The binder covers a surface of the DUF4248 domain-containing protein from Bacteroidales that runs from an N-terminal strand, with open backbone edges and hydrophobic side chains, to a helical patch beside the proline-rich C-terminus.

Target sequence: MTIAIKIRMKNTEEIPVKSYSLSELSQLYSPTLSLSAATKQLLRWMLRHPNLVSRLQETGWQKRQRRFSPKQISLLFDCIGPP

The starting design is a 63-residue minibinder with a strand and three helices: SEIEIIVRNRRDKREAARRIRELAEAAKRDPSMRDQLLQNLKEQSGDSEVRFFYNLVEDRLNQ

A model of the two together, with the target as the first chain:
């Protein structure tokens, strides 16, 4: 089966760049998953992109943190795409 | 087949995510479809908004 997908992003409402908890952000990315599953998915996406983790660490981010600053959110949206 | 997905708002994005997850699930049993879906989205992933969908598909396919 041959598949070609074209995604056109037009006038989308954007998720604001502000501070979010890990829980809030995880549910934004995966609103239909349990919190546990959504959190595992988000962390997996973040860790898969080594440049994201090193950039986050430069801002003072630590993996055990339960909240992201606006700067960290901007980096995250830039690297793995906004929710 | 060619599929065009237009995302104008959050509702469209949720629906697009649902459709793309379904395509990824179907592609688990079809290696040609799997490769085409991944390559097609990867080519569009210069747009960070599309990068979300690429991650969604890649993650589903590797579970």
């Amino acid at each position: 089966m041959t598949i070609a997908i074209k995604i056109r992003m037009k006038n989308t409402e954007e998720i604001p760049v502000k501070s979010y908890s890990l829980s809030e952000l995880s549910q934004l990315y995966s609103p239909t998953l349990s919190l546990s599953a959504a959190t595992k998915q988000l962390l997996r996406w973040m860790l898969r992109h080594p440049n994201l983790v090193s950039r986050l660490q430069e801002t003072g981010w630590q993996k055990r943190q339960r909240r992201f600053s606006p700067k960290q959110i901007s980096l995250l949206f830039d690297c793995i795409g906004p929710p | 087949s060619e599929i065009e997905i237009i995302v104008r708002n959050r509702r469209d994005k949720r629906e697009a995510a649902r459709r793309i997850r379904e395509l990824a699930e179907a592609a688990k049993r079809d290696p040609s479809m799997r490769d085409q879906l991944l390559q097609n989205l990867k080519e569009q992933s210069g747009d960070s908004e599309v990068r979300f969908f690429y991650n969604l598909v890649e993650d589903r396919l590797n579970q």

Its strand pairs with the target's strand, its second helix lies alongside, and its first and third helices reach the target's C-terminal region. All structures and binding effects here are computed predictions, not experimental findings. Each round alters the incumbent, the best design so far, and residues belong to the binder unless marked as the target's.

## Round 1: Asp47

Asp47 to Pro comes out far behind in the prediction and is dropped. This loop aspartate only grazes target Met9, and proline makes no lasting contact. Elsewhere, Ser1 loses its backbone hydrogen bond with target Thr2, and Glu4 its packing against target Arg8, suggesting that proline's rigid backbone disturbs more than the loop.

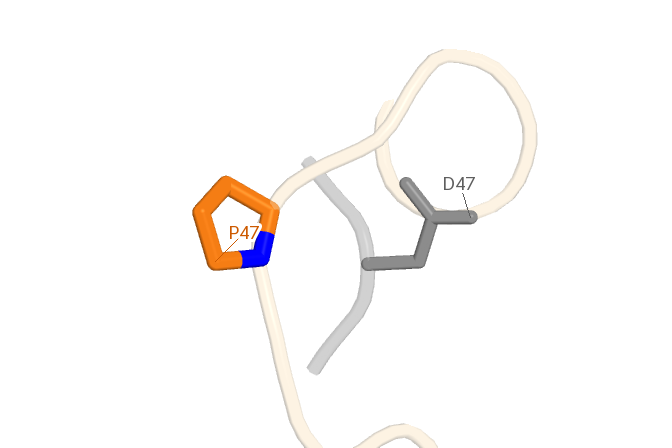
Asp47 to Pro, with the old binder overlaid on the new pose, the old side chain gray and the new orange; target residues, otherwise blue, are too distant to appear. The close-ups each come from a single predicted structure, whose polar contacts are dashed; the text counts only contacts that most of the models share.

## Round 2: Val7

Val7 to Leu is predicted to weaken binding, so valine stays. It pairs with the backbone of target Arg8 and Lys10 and touches target Met9 and Thr12. With leucine these contacts vanish, the pose shifts, and pairing frays at Ser1 and Ile3. A beta-branched side chain probably supports this strand better.

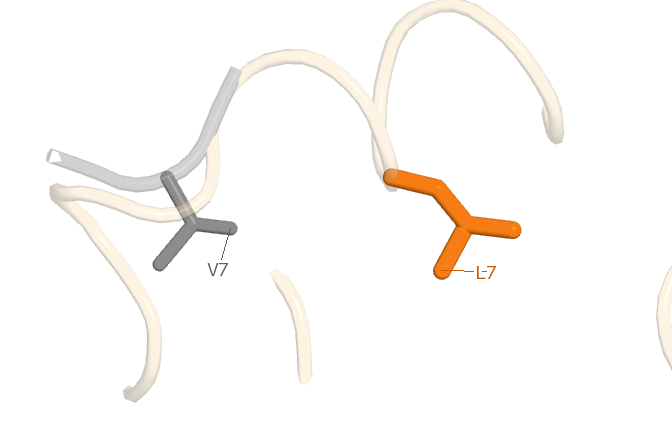
Val7 to Leu, with the old binder overlaid on the new pose and no target residue in range.

## Round 3: Met33

Met33 to Phe leaves predicted binding about the same, and the incumbent stands. In the second helix, methionine touches target Met1 and Ile3, while the ring keeps only the latter. Extra bulk seems to offer little here.

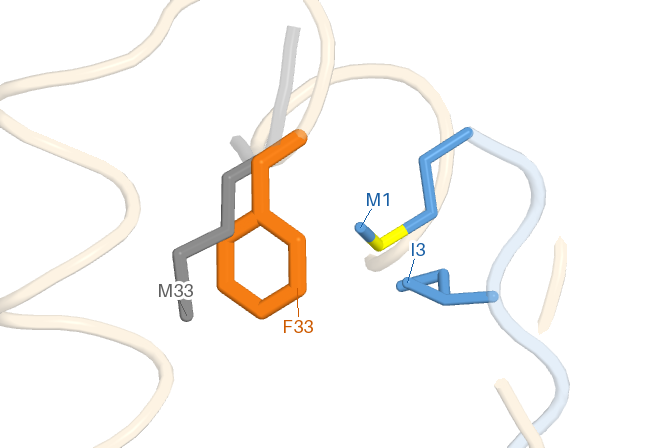
Met33 to Phe beside target Met1 and Ile3.

## Round 4: Ile3, Lys13 and Asp59

Ile3 to Gln, Lys13 to Leu and Asp59 to Trp together fall far behind in the prediction. In the incumbent, Ile3 pairs with the target strand, Lys13 hydrogen-bonds to the backbone of target Pro82 and Pro83, and Asp59 forms a salt bridge with target Arg44. The variant has no reliable placement, and the blame cannot be divided.

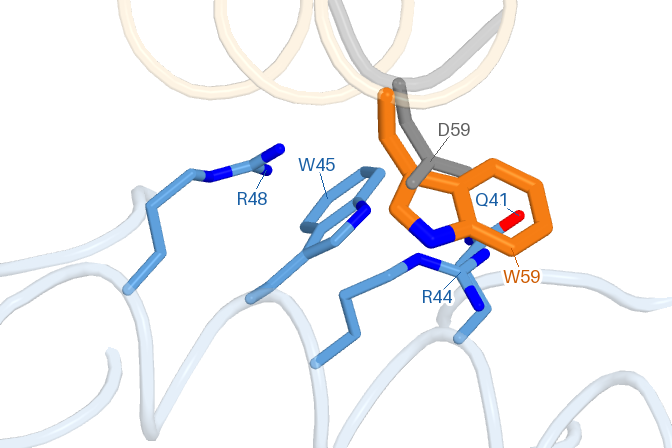
Asp59 to Trp, overlaid on the earlier pose, with target Gln41, Arg44, Trp45 and Arg48.

## Round 5: Ile3

Ile3 to Trp is predicted to weaken binding greatly and is discarded. Isoleucine pairs with the backbone of target Ala4 and Lys6, whereas the variant cannot be placed with confidence. Tryptophan could make the same backbone bonds, so isoleucine's shape and preference for strands probably matter.

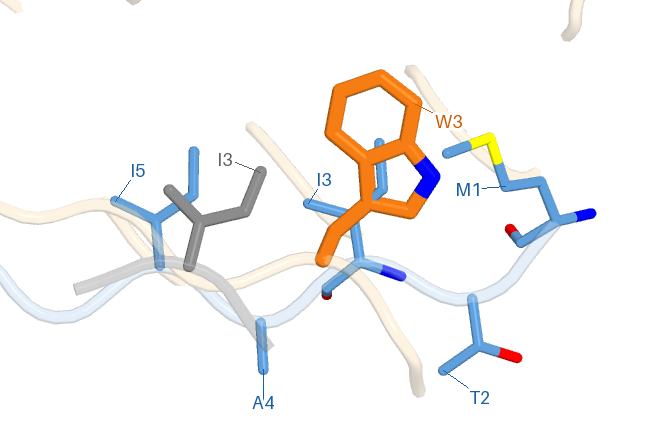
Ile3 to Trp, overlaid on the earlier pose, with target Met1 through Ile5.

## Round 6: Ser1, Met33 and Glu49

Ser1 to Asp, Met33 to Leu and Glu49 to Asn come out roughly level in the prediction and are not kept. Asp1 preserves the strand pairing, and Leu33 still touches target Ile3. Asn49 removes a negative charge near target Glu14, but any benefit may be offset elsewhere, as Leu41 loses contact with target Ile7.

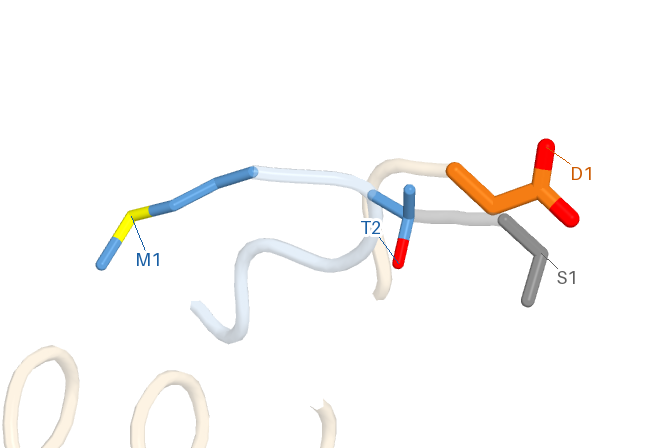
Ser1 to Asp beside target Met1 and Thr2.

## Round 7: Asp47

Asp47 to Leu makes little predicted difference, so aspartate remains. Leucine gives up the faint contact with target Met9. Since the charge appears dispensable, the earlier loss with proline more likely reflects backbone geometry.

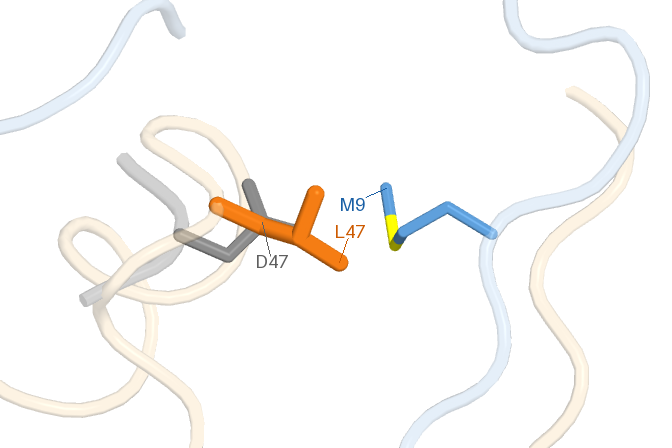
Asp47 to Leu near target Met9.

## Round 8: Glu4, Arg8 and Phe53

With Glu4 to Gln, Arg8 to Ser and Phe53 to Tyr, the design comes out far behind in the prediction. It adopts a different pose, without Glu4's salt bridge to target Arg8 or Phe53's contact with target Ile7. Tyrosine merely brushes target Cys79, and position 8 had little contact to lose. The missing charge pair and the more polar ring are plausible causes, but neither is isolated.

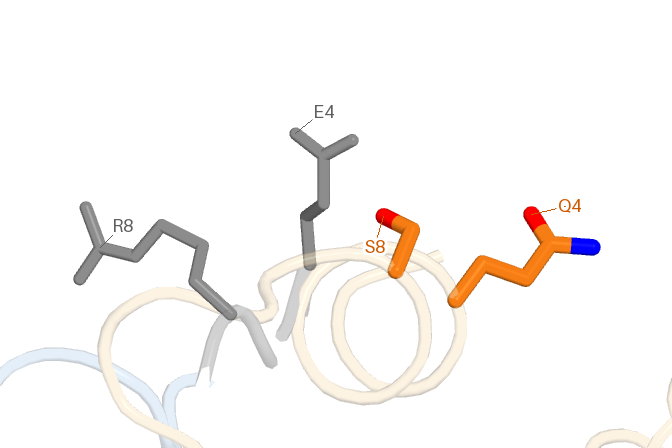
Arg8 to Ser and Glu4 to Gln, with the old binder overlaid on the new pose and no target residue in range.

## Round 9: Glu49

Glu49 to Gln is predicted to strengthen binding and gives a new incumbent. This third-helix residue still rests against target Met9 and Pro82, but no longer brings a like charge near target Glu14. Relief of repulsion is the likely reason. Asparagine also removed that charge in round 6, where its shorter reach or the accompanying substitutions may have cancelled the gain.

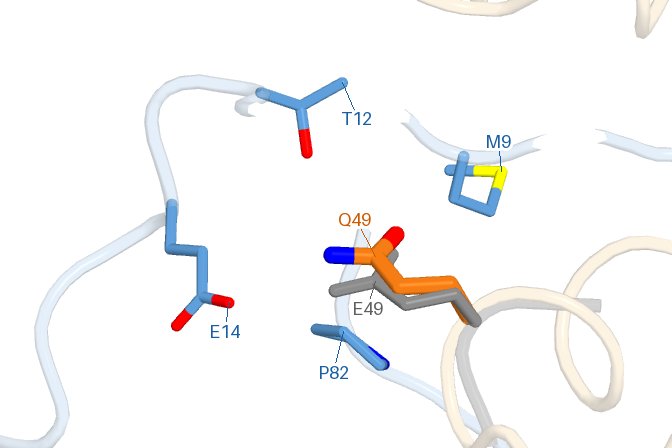
Glu49 to Gln among target Met9, Thr12, Glu14 and Pro82.

## Round 10: Asn40

Asn40 to Gln comes out ahead in the prediction and is carried forward. From the second helix, asparagine hydrogen-bonds to the backbone of target Ile5. Glutamine also reaches that of target Ile3, and nearby Gln36 gains a bond to the backbone of target Met1. The longer amide appears to span the strand edge better.

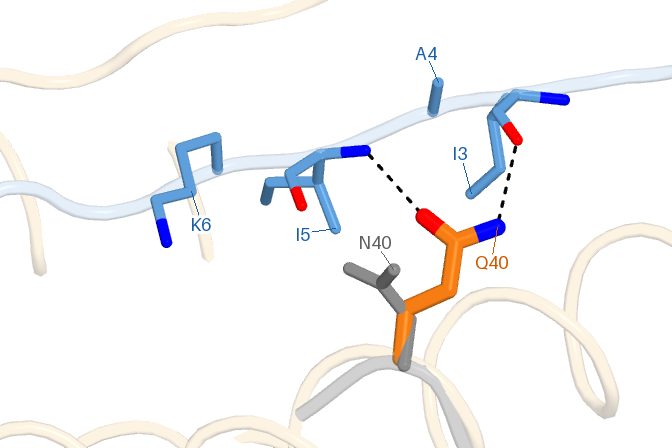
Asn40 to Gln along target Ile3, Ala4, Ile5 and Lys6.

## Round 11: Glu4, Lys13 and Arg51

Combining Glu4 to Leu, Lys13 to His and Arg51 to Ala is predicted to weaken binding sharply, so the incumbent holds. Leu4 and His13 still touch the target, but the salt bridge to target Arg8 is gone, as are hydrogen bonds to the backbone of target Pro82, Pro83 and Asp78. Ala51 hardly reaches target Ile80. The remaining packing apparently cannot cover these combined losses.

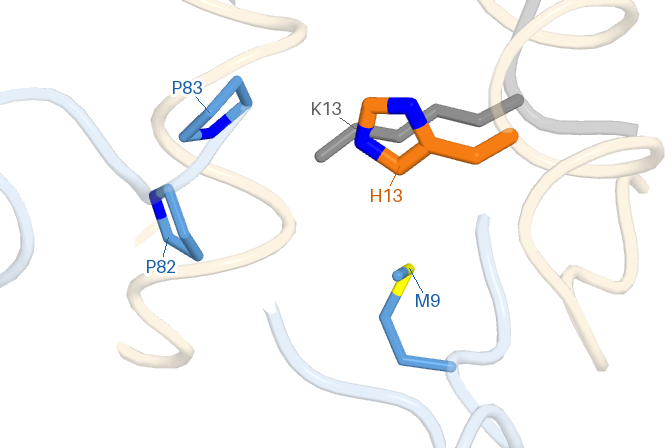
Lys13 to His with target Met9, Pro82 and Pro83.

## Round 12: Ile3, Phe53 and Asp59

The prediction puts Ile3 to Phe, Phe53 to Val and Asp59 to Gln far behind the incumbent. No dependable pose emerges. The set enlarges a strand residue beside target Ile5, shrinks the side chain against target Ile7 and removes the charge facing target Arg44, any of which could contribute.

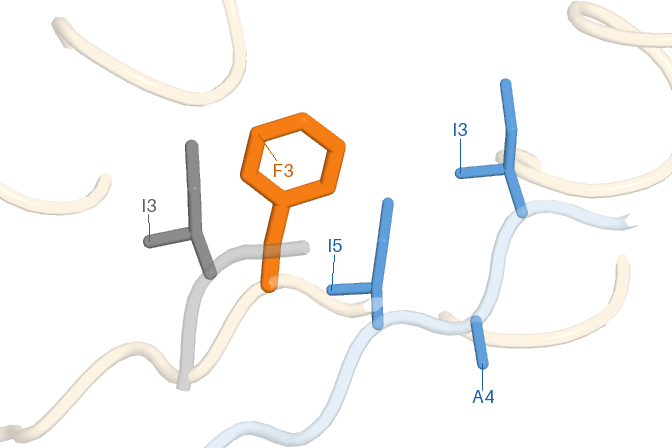
Ile3 to Phe beside target Ile3, Ala4 and Ile5.

## Round 13: Val50, Arg51 and Asn55

Val50 to Ile, Arg51 to Ile and Asn55 to Tyr are together predicted to strengthen binding, and all enter the incumbent. Along the third helix, Ile50 keeps target Ile7 and adds target Met9. Ile51 gives up a hydrogen bond to the backbone of target Asp78 and lies against target Ile80 and Gly81. Tyr55 trades a bond to the backbone of target Ile80 for broad contact with target Trp45, Arg48, His49 and Ile80. Fuller coverage of this largely nonpolar patch probably explains the gain, which belongs to the set.

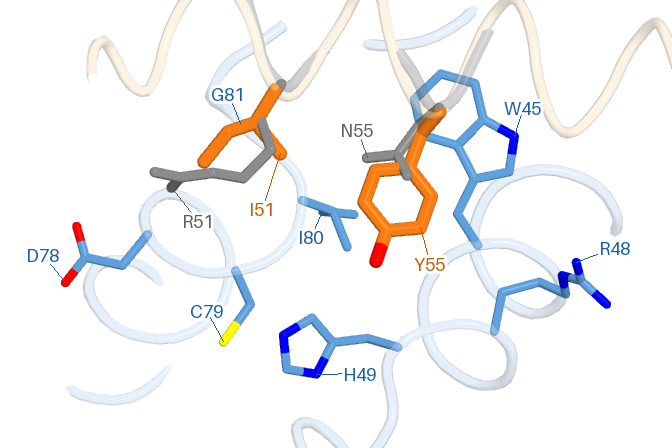
Asn55 to Tyr and Arg51 to Ile with target Trp45, Arg48, His49 and Asp78 through Gly81.

## Round 14: Lys13, Phe52 and Asp59

Lys13 to Phe, Phe52 to Trp and Asp59 to Lys land far behind in the prediction and are dropped. Without a trustworthy pose, explanations are tentative. Phenylalanine cannot make lysine's hydrogen bonds, tryptophan may crowd the site between target Tyr29, Trp45 and Pro83, and Lys59 would face the like charge of target Arg44.

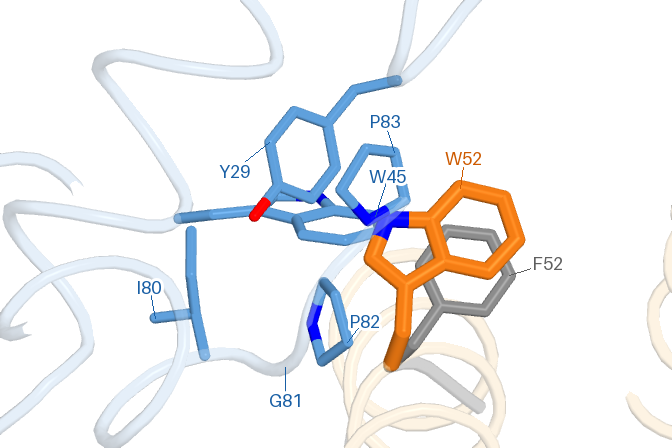
Phe52 to Trp, overlaid on the earlier pose, with target Tyr29, Trp45 and Ile80 through Pro83.

## Round 15: Gln36

Gln36 to Arg is predicted to weaken binding greatly, so glutamine stays. It hydrogen-bonds to the backbone of target Met1 and Ile3, while arginine finds no stable partner. A neutral amide, able to both donate and accept hydrogen bonds, probably suits this exposed backbone better than a long, charged donor.

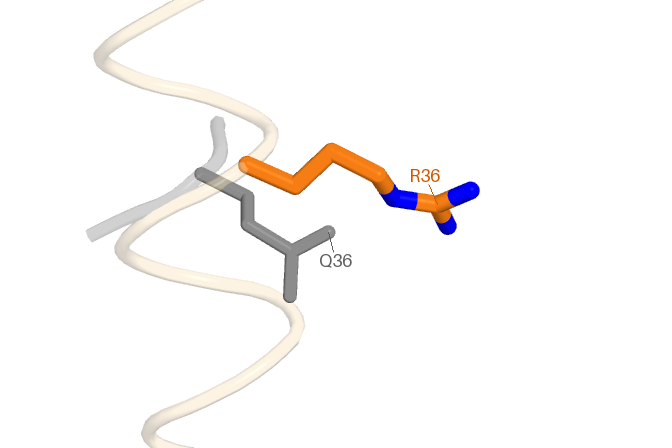
Gln36 to Arg, with the old binder overlaid on the new pose and no target residue in range.

## Round 16: Lys13

Lys13 to Arg roughly ties with the incumbent in the prediction and is not adopted. Both side chains reach from the first helix to hydrogen-bond with the backbone of target Pro82 and Pro83, suggesting that either positive residue suits the target's C-terminus.

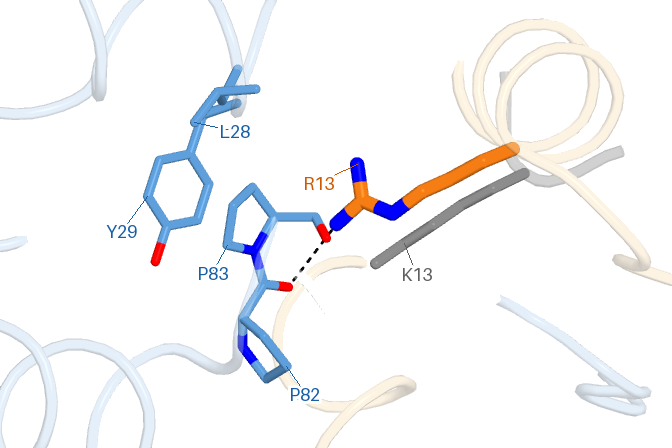
Lys13 to Arg with target Leu28, Tyr29, Pro82 and Pro83.

## What the predictions favor

The best design is the incumbent from round 13, carrying Gln40, Gln49, Ile50, Ile51 and Tyr55. It comes out far ahead of the start in the prediction, with a confidently modelled interface.

Final sequence: SEIEIIVRNRRDKREAARRIRELAEAAKRDPSMRDQLLQQLKEQSGDSQIIFFYYLVEDRLNQ

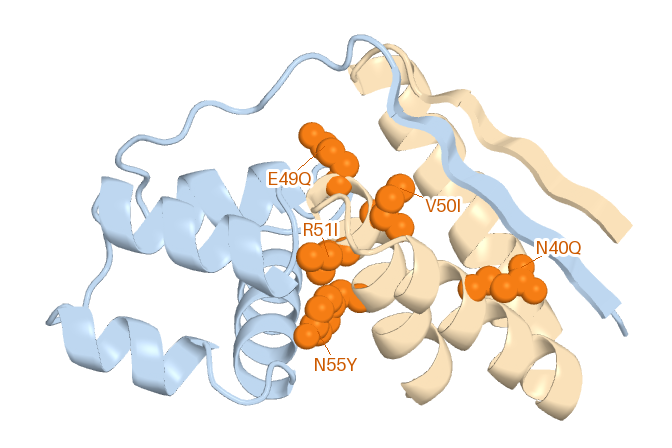
The final complex, with the target pale blue, the binder pale orange and side chains that differ from the start as orange spheres.

The predictions favor a binder strand paired to the target through Ser1, Ile3, Ile5 and Val7, with beta-branched side chains at positions 3 and 7. Alongside it, glutamines at 36, 40 and 44 bond to the target strand's backbone. The third helix does best with neutral Gln49 near target Glu14, hydrophobic Ile50 and Phe53 over target Ile7, Ile51 against target Ile80, and aromatic Phe52 and Tyr55 around target Trp45.

Lysine or arginine fits at position 13. The salt bridges from Glu4 to target Arg8 and from Asp59 to target Arg44 look worth keeping, although both are altered only in combinations. Positions 33 and 47 tolerate some change. The predictions argue against proline at 47, tryptophan at 3, leucine at 7, arginine at 36 and a negative charge at 49.